The target is a bacterial plasmid stabilization protein: MNSAKFDPEAQAEFLSAVMYYEKCQEGLGRRFRLLVESAVQKIVESPFIYRTLKAPFRRYLLPKFPYSIIYSIEPDHIRIIAVAHNKRKPGYWSNRFQNLQKSSDK

The starting design is an 86-residue minibinder: MKKKKRLMRQYIRRVRRMAKEFLREIAREYPRFEGKRKEIEKKLEKRMREYEKALEKGNYDIPKDAILMDAVDIILEGVREARRLE

This is the structural model for those sequences.
């Protein structure tokens, strides 16, 4: 069984985006939430077919919204590293993978 | 096992705390929402207690996505109510 687990920062990004869109227009946050849920389901079903960034990161580009799901394939689950606005600095989330591995300053 | 139960309890607590922070943020932006915020927060607390009770009964396989989606739905309700009260 493959399931998805959101990093804490990805959880916060997801909730923040949902809140933002629902404030813009009633129902828009709900549409975003449904698209993210659908995207996660598609990633879990076929984790290797979406665009590879720098290993181990992959990107699912959301339809209709300027967001991407940044994820990695773990042995027993899909790790959702970021719910990333497309205009943010590329790779801003890369330290999240290193931090979970308890990396230290160089 | 004990580690799986502890990790799931920590996950539920994190999601609850984060959702409460977002509800408070909505109330700061929409002051008339404060009374309804407390009501919606009670809904969140009830859902999280239901997950905690299931965990205490030995159900360690609660889908983490379901817990997160409940929090997302609570935030959606909060924003809709805040806008309605404007």
């Amino acid at each position: 069984m493959n399931s998805a687990k959101f990093d804490p920062e990805a959880q916060a990004e997801f909730l923040s985006a949902v809140m933002y869109y629902e404030k813009c227009q009633e129902g828009l946050g709900r549409r975003f939430r449904l698209l993210v849920e659908s995207a996660v389901q598609k990633i879990v079903e076929s984790p290797f077919i979406y665009r590879t960034l720098k290993a181990p990161f992959r990107r699912y580009l959301l339809p209709k919204f300027p967001y991407s799901i940044i994820y990695s394939i773990e042995p027993d689950h899909i790790r959702i590293i970021a719910v990333a606005h497309n205009k943010r600095k590329p790779g801003y989330w890369s330290n999240r993978f290193q931090n979970l591995q308890k990396s230290s300053d160089k | 096992m004990k580690k799986k139960k502890r990790l799931m309890r920590q996950y539920i607590r994190r999601v609850r705390r984060m959702a409460k922070e977002f509800l408070r943020e909505i109330a700061r932006e929409y002051p008339r929402f404060e009374g309804k915020r407390k009501e919606i927060e009670k809904k969140l607390e009830k859902r999280m207690r239901e997950y905690e009770k299931a965990l205490e009964k030995g159900n360690y396989d609660i889908p983490k996505d379901a817990i997160l989606m409940d929090a997302v739905d609570i935030i959606l309700e909060g924003v809709r109510e805040a806008r309605r009260l404007e």

The site is mainly helical, running from the target's Pro8 to Lys23 and from Gly29 to Val40, with a neighbouring strand at Ala4 to Phe6. The binder meets it with its first and third helices, and every swap is made in the binder. All structures and binding outcomes here are computed, and none comes from an experiment.

The first trial, p.Glu29Arg, replaces a glutamate that forms a salt bridge with the target's Lys23. Where does it stand against the starting design? Behind, in predicted binding. Arg29 puts a positive charge beside that lysine, probably turning attraction into repulsion.

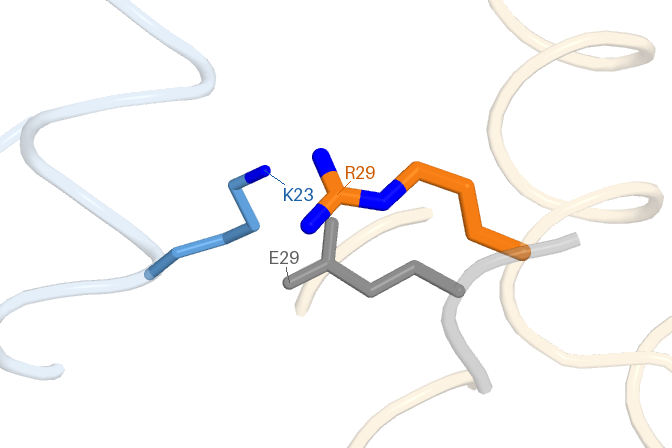
The p.Glu29Arg swap beside the target's Lys23, with the old side chain gray, the new one orange and target residues blue. Each close-up shows one of several predicted models, with close polar atoms joined by dashes; the text goes by what most predictions agree on, which may be fewer bonds.

In the third helix, Arg83 hydrogen-bonds to the backbone of the target's Lys23. What outcome should we expect from p.Arg83Tyr? Binding is likely much impaired. Tyrosine rests against Lys23 without that bond, and the binder's Val79 loses touch with the target's Glu22 and Lys23, suggesting that the ring disturbs this end of the interface.

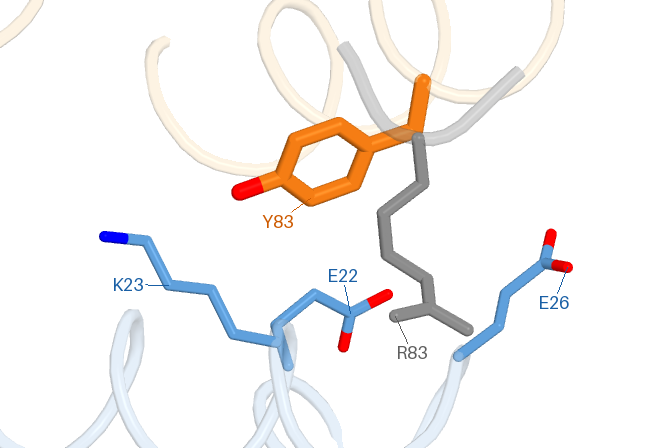
The p.Arg83Tyr swap with the target's Glu22, Lys23 and Glu26.

The binder's Asp73 makes a salt bridge with the target's Arg33. Is p.Asp73Asn worth making for tighter binding? No, it is predicted to bind far worse, and the binder cannot be placed reliably. Asparagine is nearly the same size but neutral, so the charge appears to be what matters.

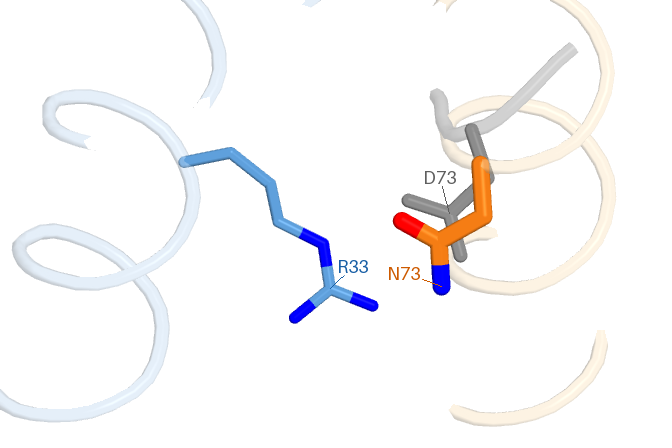
The p.Asp73Asn variant laid onto the earlier design's pose, with the target's Arg33.

The binder's Phe22 lies on the target's Leu15, Ser16 and Met19, while Val79 meets the target's Met19, Glu22 and Lys23. What effect should p.Phe22Tyr/p.Val79Phe have? It is expected to weaken binding. Phe79 keeps the same partners, but Tyr22 leaves Ser16, and the binder's Arg80 loses a salt bridge to the target's Glu22, although others form. Added bulk may upset the fit, but neither swap can be singled out.

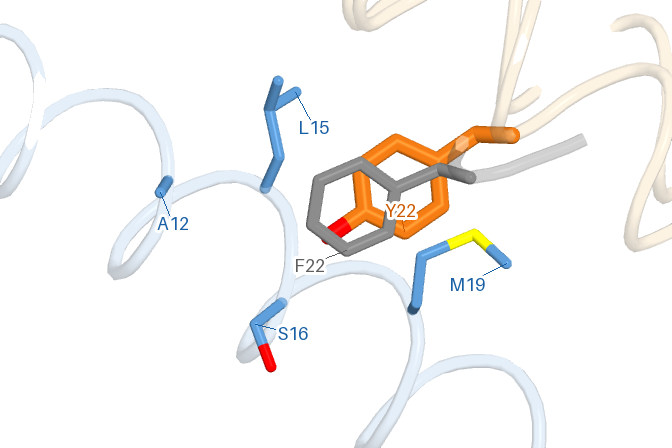
The p.Phe22Tyr swap with the target's Ala12, Leu15, Ser16 and Met19.

Tyr30, in a binder loop, only grazes the target's Lys23. How does p.Tyr30Glu compare with the best design so far? It falls far behind in the prediction. Glu30 finds no lasting partner, and the binder's Glu29 loses its bridge to Lys23. Perhaps the tyrosine holds this corner in shape, since its own faint contact hardly explains the drop.

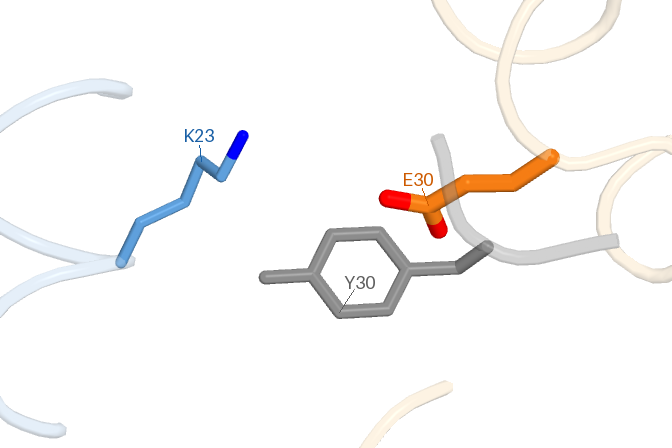
The p.Tyr30Glu swap near the target's Lys23.

The trial p.Glu29Arg/p.Asp73Ser replaces the acids paired with the target's Lys23 and Arg33. What is the likely outcome? Predicted binding is severely impaired, and no trustworthy pose emerges. This agrees with the earlier single swaps at both positions, though the serine's own share is unknown.

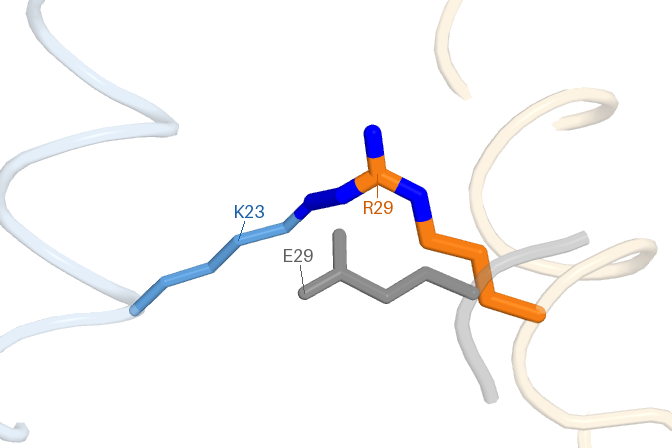
The p.Glu29Arg swap with the target's Lys23.

Back at Phe22, which covers the target's Leu15, Ser16 and Met19, p.Phe22Leu/p.Leu68His also changes a leucine nestled against the target's Phe6, Gln11 and Phe14. Is this pair worth synthesizing? No, it is expected to bind much worse. Leu22 no longer reaches Ser16, and His68 loses Phe6. Thinner hydrophobic packing is a plausible cause, from either swap or both.

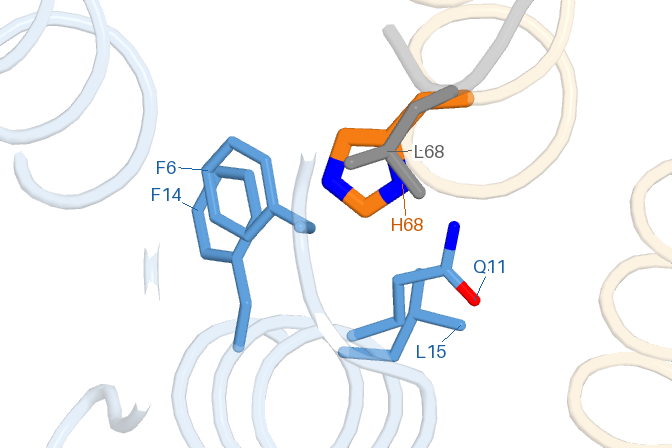
The p.Leu68His swap with the target's Phe6, Gln11, Phe14 and Leu15.

In the first helix, Arg14 leans on the target's Pro8. What should p.Arg14Glu do to binding? It is expected to enhance it. Glu14 keeps Pro8 and hydrogen-bonds to the target's Gln11, while the binder's Phe22 and Ile75 gain contacts with the target's Ala12 and Leu15, respectively. The new bond probably helps, as may removing a positive charge near the target's Lys5. This becomes the best design so far.

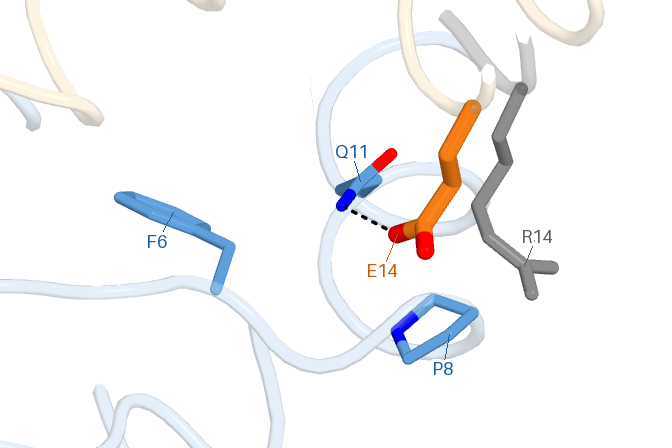
The p.Arg14Glu swap with the target's Phe6, Pro8 and Gln11.

With Glu14 in place, Leu68 sits on the target's Phe6, Gln11 and Phe14, and Met69 on the target's Phe14, Arg33, Val36 and Glu37. Where does p.Leu68Pro/p.Met69Arg stand? Far behind, by prediction. The binder shifts, leaving Pro68 against the target's Met19 and Arg69 without a steady partner. Proline lacks the backbone hydrogen that a helix needs and may distort this one, though the arginine could contribute.

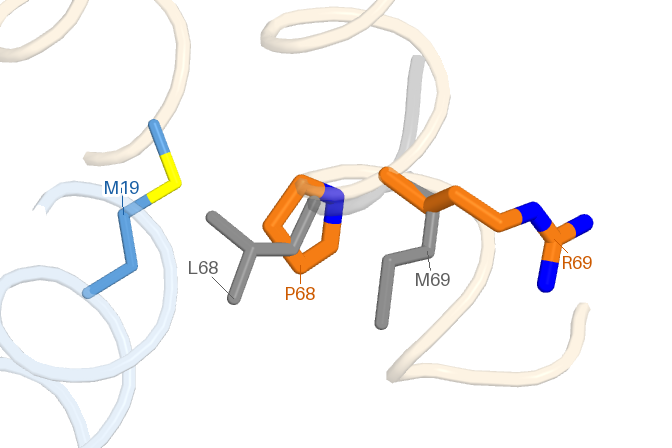
The p.Leu68Pro/p.Met69Arg swaps, with the old binder laid onto the new pose and the target's Met19 drawn.

The binder's Glu21 has no persistent target contact, whereas Ile75 touches the target's Leu15 and Met19. What outcome is expected for p.Glu21Arg/p.Ile75Val? Binding is likely improved. Arg21 also stays clear of the target, and Val75 keeps both partners, so the contacts explain neither the gain nor which swap supplies it. Both join Glu14 in the best design so far.

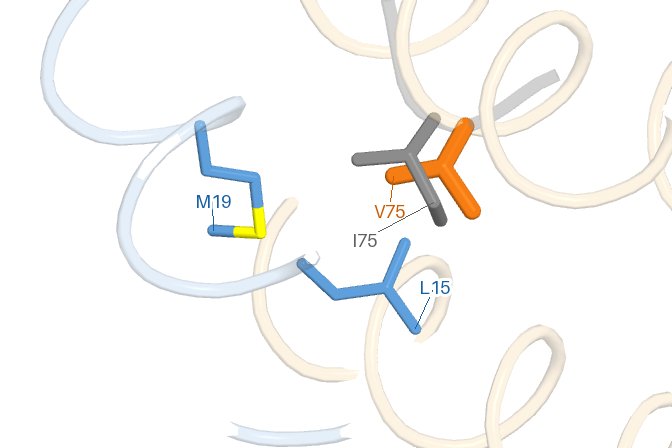
The p.Ile75Val swap with the target's Leu15 and Met19.

The binder's Met18 spans the target's Pro8, Gln11, Ala12 and Leu15, and Leu68 meets the target's Phe6, Gln11 and Phe14. Would p.Met18Ile/p.Leu68Glu be worth making? No, predicted binding is worse. Ile18 loses Ala12 and Leu15, and the binder's Glu14 loses its bond to Gln11. Glu68 keeps the leucine's partners but brings charge against aromatic rings. Shorter reach and misplaced charge could both be costly.

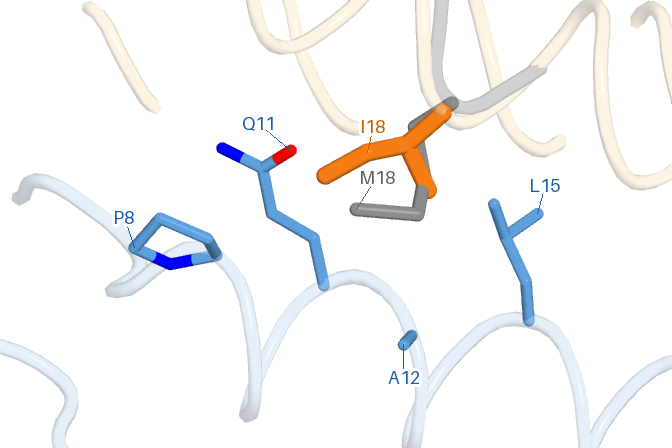
The p.Met18Ile swap with the target's Pro8, Gln11, Ala12 and Leu15.

The binder's Glu14 touches the target's Pro8 and hydrogen-bonds to its Gln11. What is the effect of p.Glu14Arg, now that Arg21 and Val75 are present? It is expected to diminish binding. Arginine keeps Pro8, gives up Gln11 and sits near the target's positive Lys5. The reversal supports a preference for glutamate in both backgrounds.

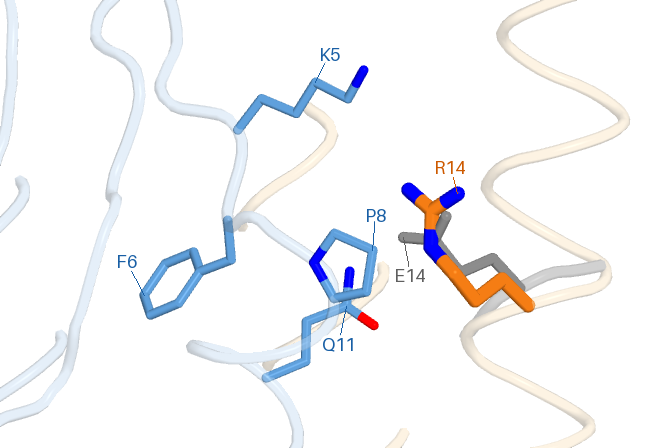
The p.Glu14Arg swap with the target's Lys5, Phe6, Pro8 and Gln11.

In the best design so far, Met69 rests on the target's Phe14, Arg33 and Glu37. How does p.Met69Arg fare by itself? It comes out behind in modelled binding. Arg69 gains a salt bridge to Glu37 but loses Phe14, and the binder's Asp65 loses a backbone hydrogen bond to the target's Ala4. The new charge pair apparently cannot repay those losses.

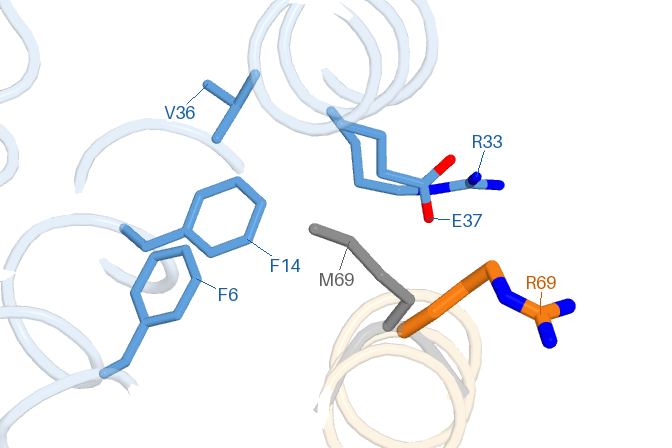
The p.Met69Arg swap with the target's Phe6, Phe14, Arg33, Val36 and Glu37.

The binder's Val79 fits against the target's Met19, Glu22 and Lys23. What should we expect of p.Val79Trp? Binding is likely impaired. Tryptophan reaches no new partner, and the binder's distant Glu14 loses the target's Pro8 and Gln11. A large ring may tilt the binder, which would also fit the earlier trial containing Phe79.

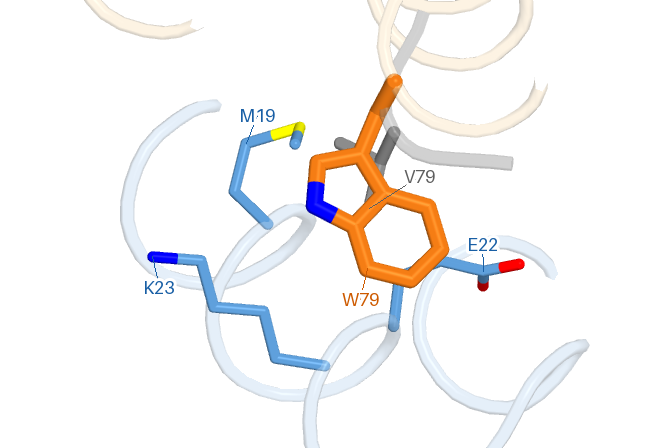
The p.Val79Trp swap with the target's Met19, Glu22 and Lys23.

The trial p.Leu68Glu/p.Arg80Phe changes the leucine on the target's Phe6, Gln11 and Phe14, and an arginine that bridges to the target's Glu22 while lying near its Arg30. Is it worth synthesizing? No, the prediction is weaker binding. Glu68 adds a hydrogen bond to Gln11, while Phe80 trades the salt bridge for contact with the target's Glu26. The lost bridge or the charge beside aromatic rings may outweigh the gains.

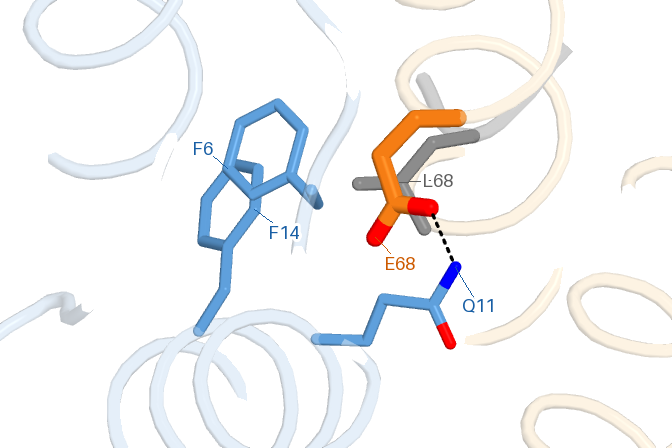
The p.Leu68Glu swap with the target's Phe6, Gln11 and Phe14.

Leu68 and Met69 share the target's Phe14, with the leucine also on its Phe6 and Gln11 and the methionine on its Arg33 and Glu37. What effect should p.Leu68Phe/p.Met69Arg have? It is expected to reduce binding. Phe68 exchanges Phe6 for the target's Leu15, Arg69 leaves Phe14 and lies beside the like-charged Arg33, and the binder's Glu14 loses its bond to Gln11. Arg69 was already unfavorable alone, so the phenylalanine's part remains unclear.

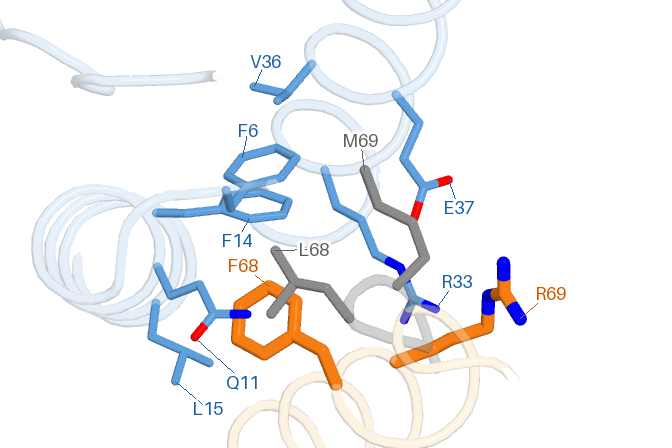
The p.Leu68Phe/p.Met69Arg swaps with the target's Phe6, Gln11, Phe14, Leu15, Arg33, Val36 and Glu37.

The best design overall carries p.Arg14Glu/p.Glu21Arg/p.Ile75Val, has a confidently modelled interface and is predicted to bind far better than the start: MKKKKRLMRQYIREVRRMAKRFLREIAREYPRFEGKRKEIEKKLEKRMREYEKALEKGNYDIPKDAILMDAVDIVLEGVREARRLE

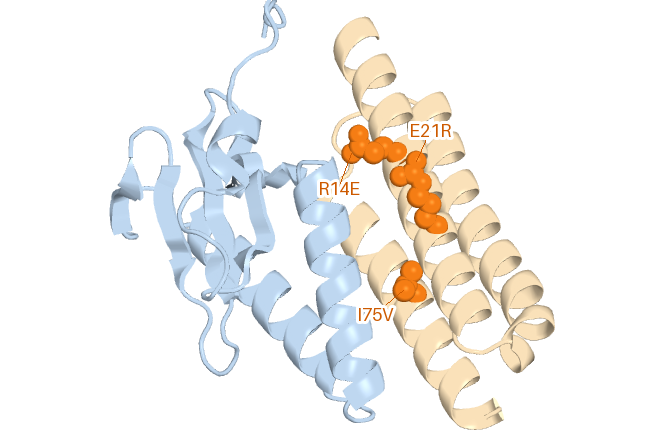
The whole final complex, with the target pale blue, the binder pale orange and side chains that differ from the start as orange spheres.

What, then, does this target want? The predictions favor a hydrophobic centre, with the binder's Met18, Phe22, Leu68, Met69 and Val75 covering the target's Phe6, Phe14, Leu15 and Met19. The binder's Ile26, Val72 and Leu76 add to this packing but were never varied, and Val75 was only tried together with Arg21. Around the centre, the predictions favor acids at binder positions 14, 29 and 73, facing the target's Gln11, Lys23 and Arg33. They also favor keeping the binder's Tyr30, Arg83 and compact Val79 and, less certainly, Arg80 opposite the target's Glu22.

They disfavor arginine at binder positions 14, 29 and 69, a neutral residue at 73 and large rings at 79. Every variant replacing Leu68 is also predicted to bind worse, though each carried a second swap. A new salt bridge or hydrogen bond is no guarantee of better predicted binding when it displaces contacts that already fit.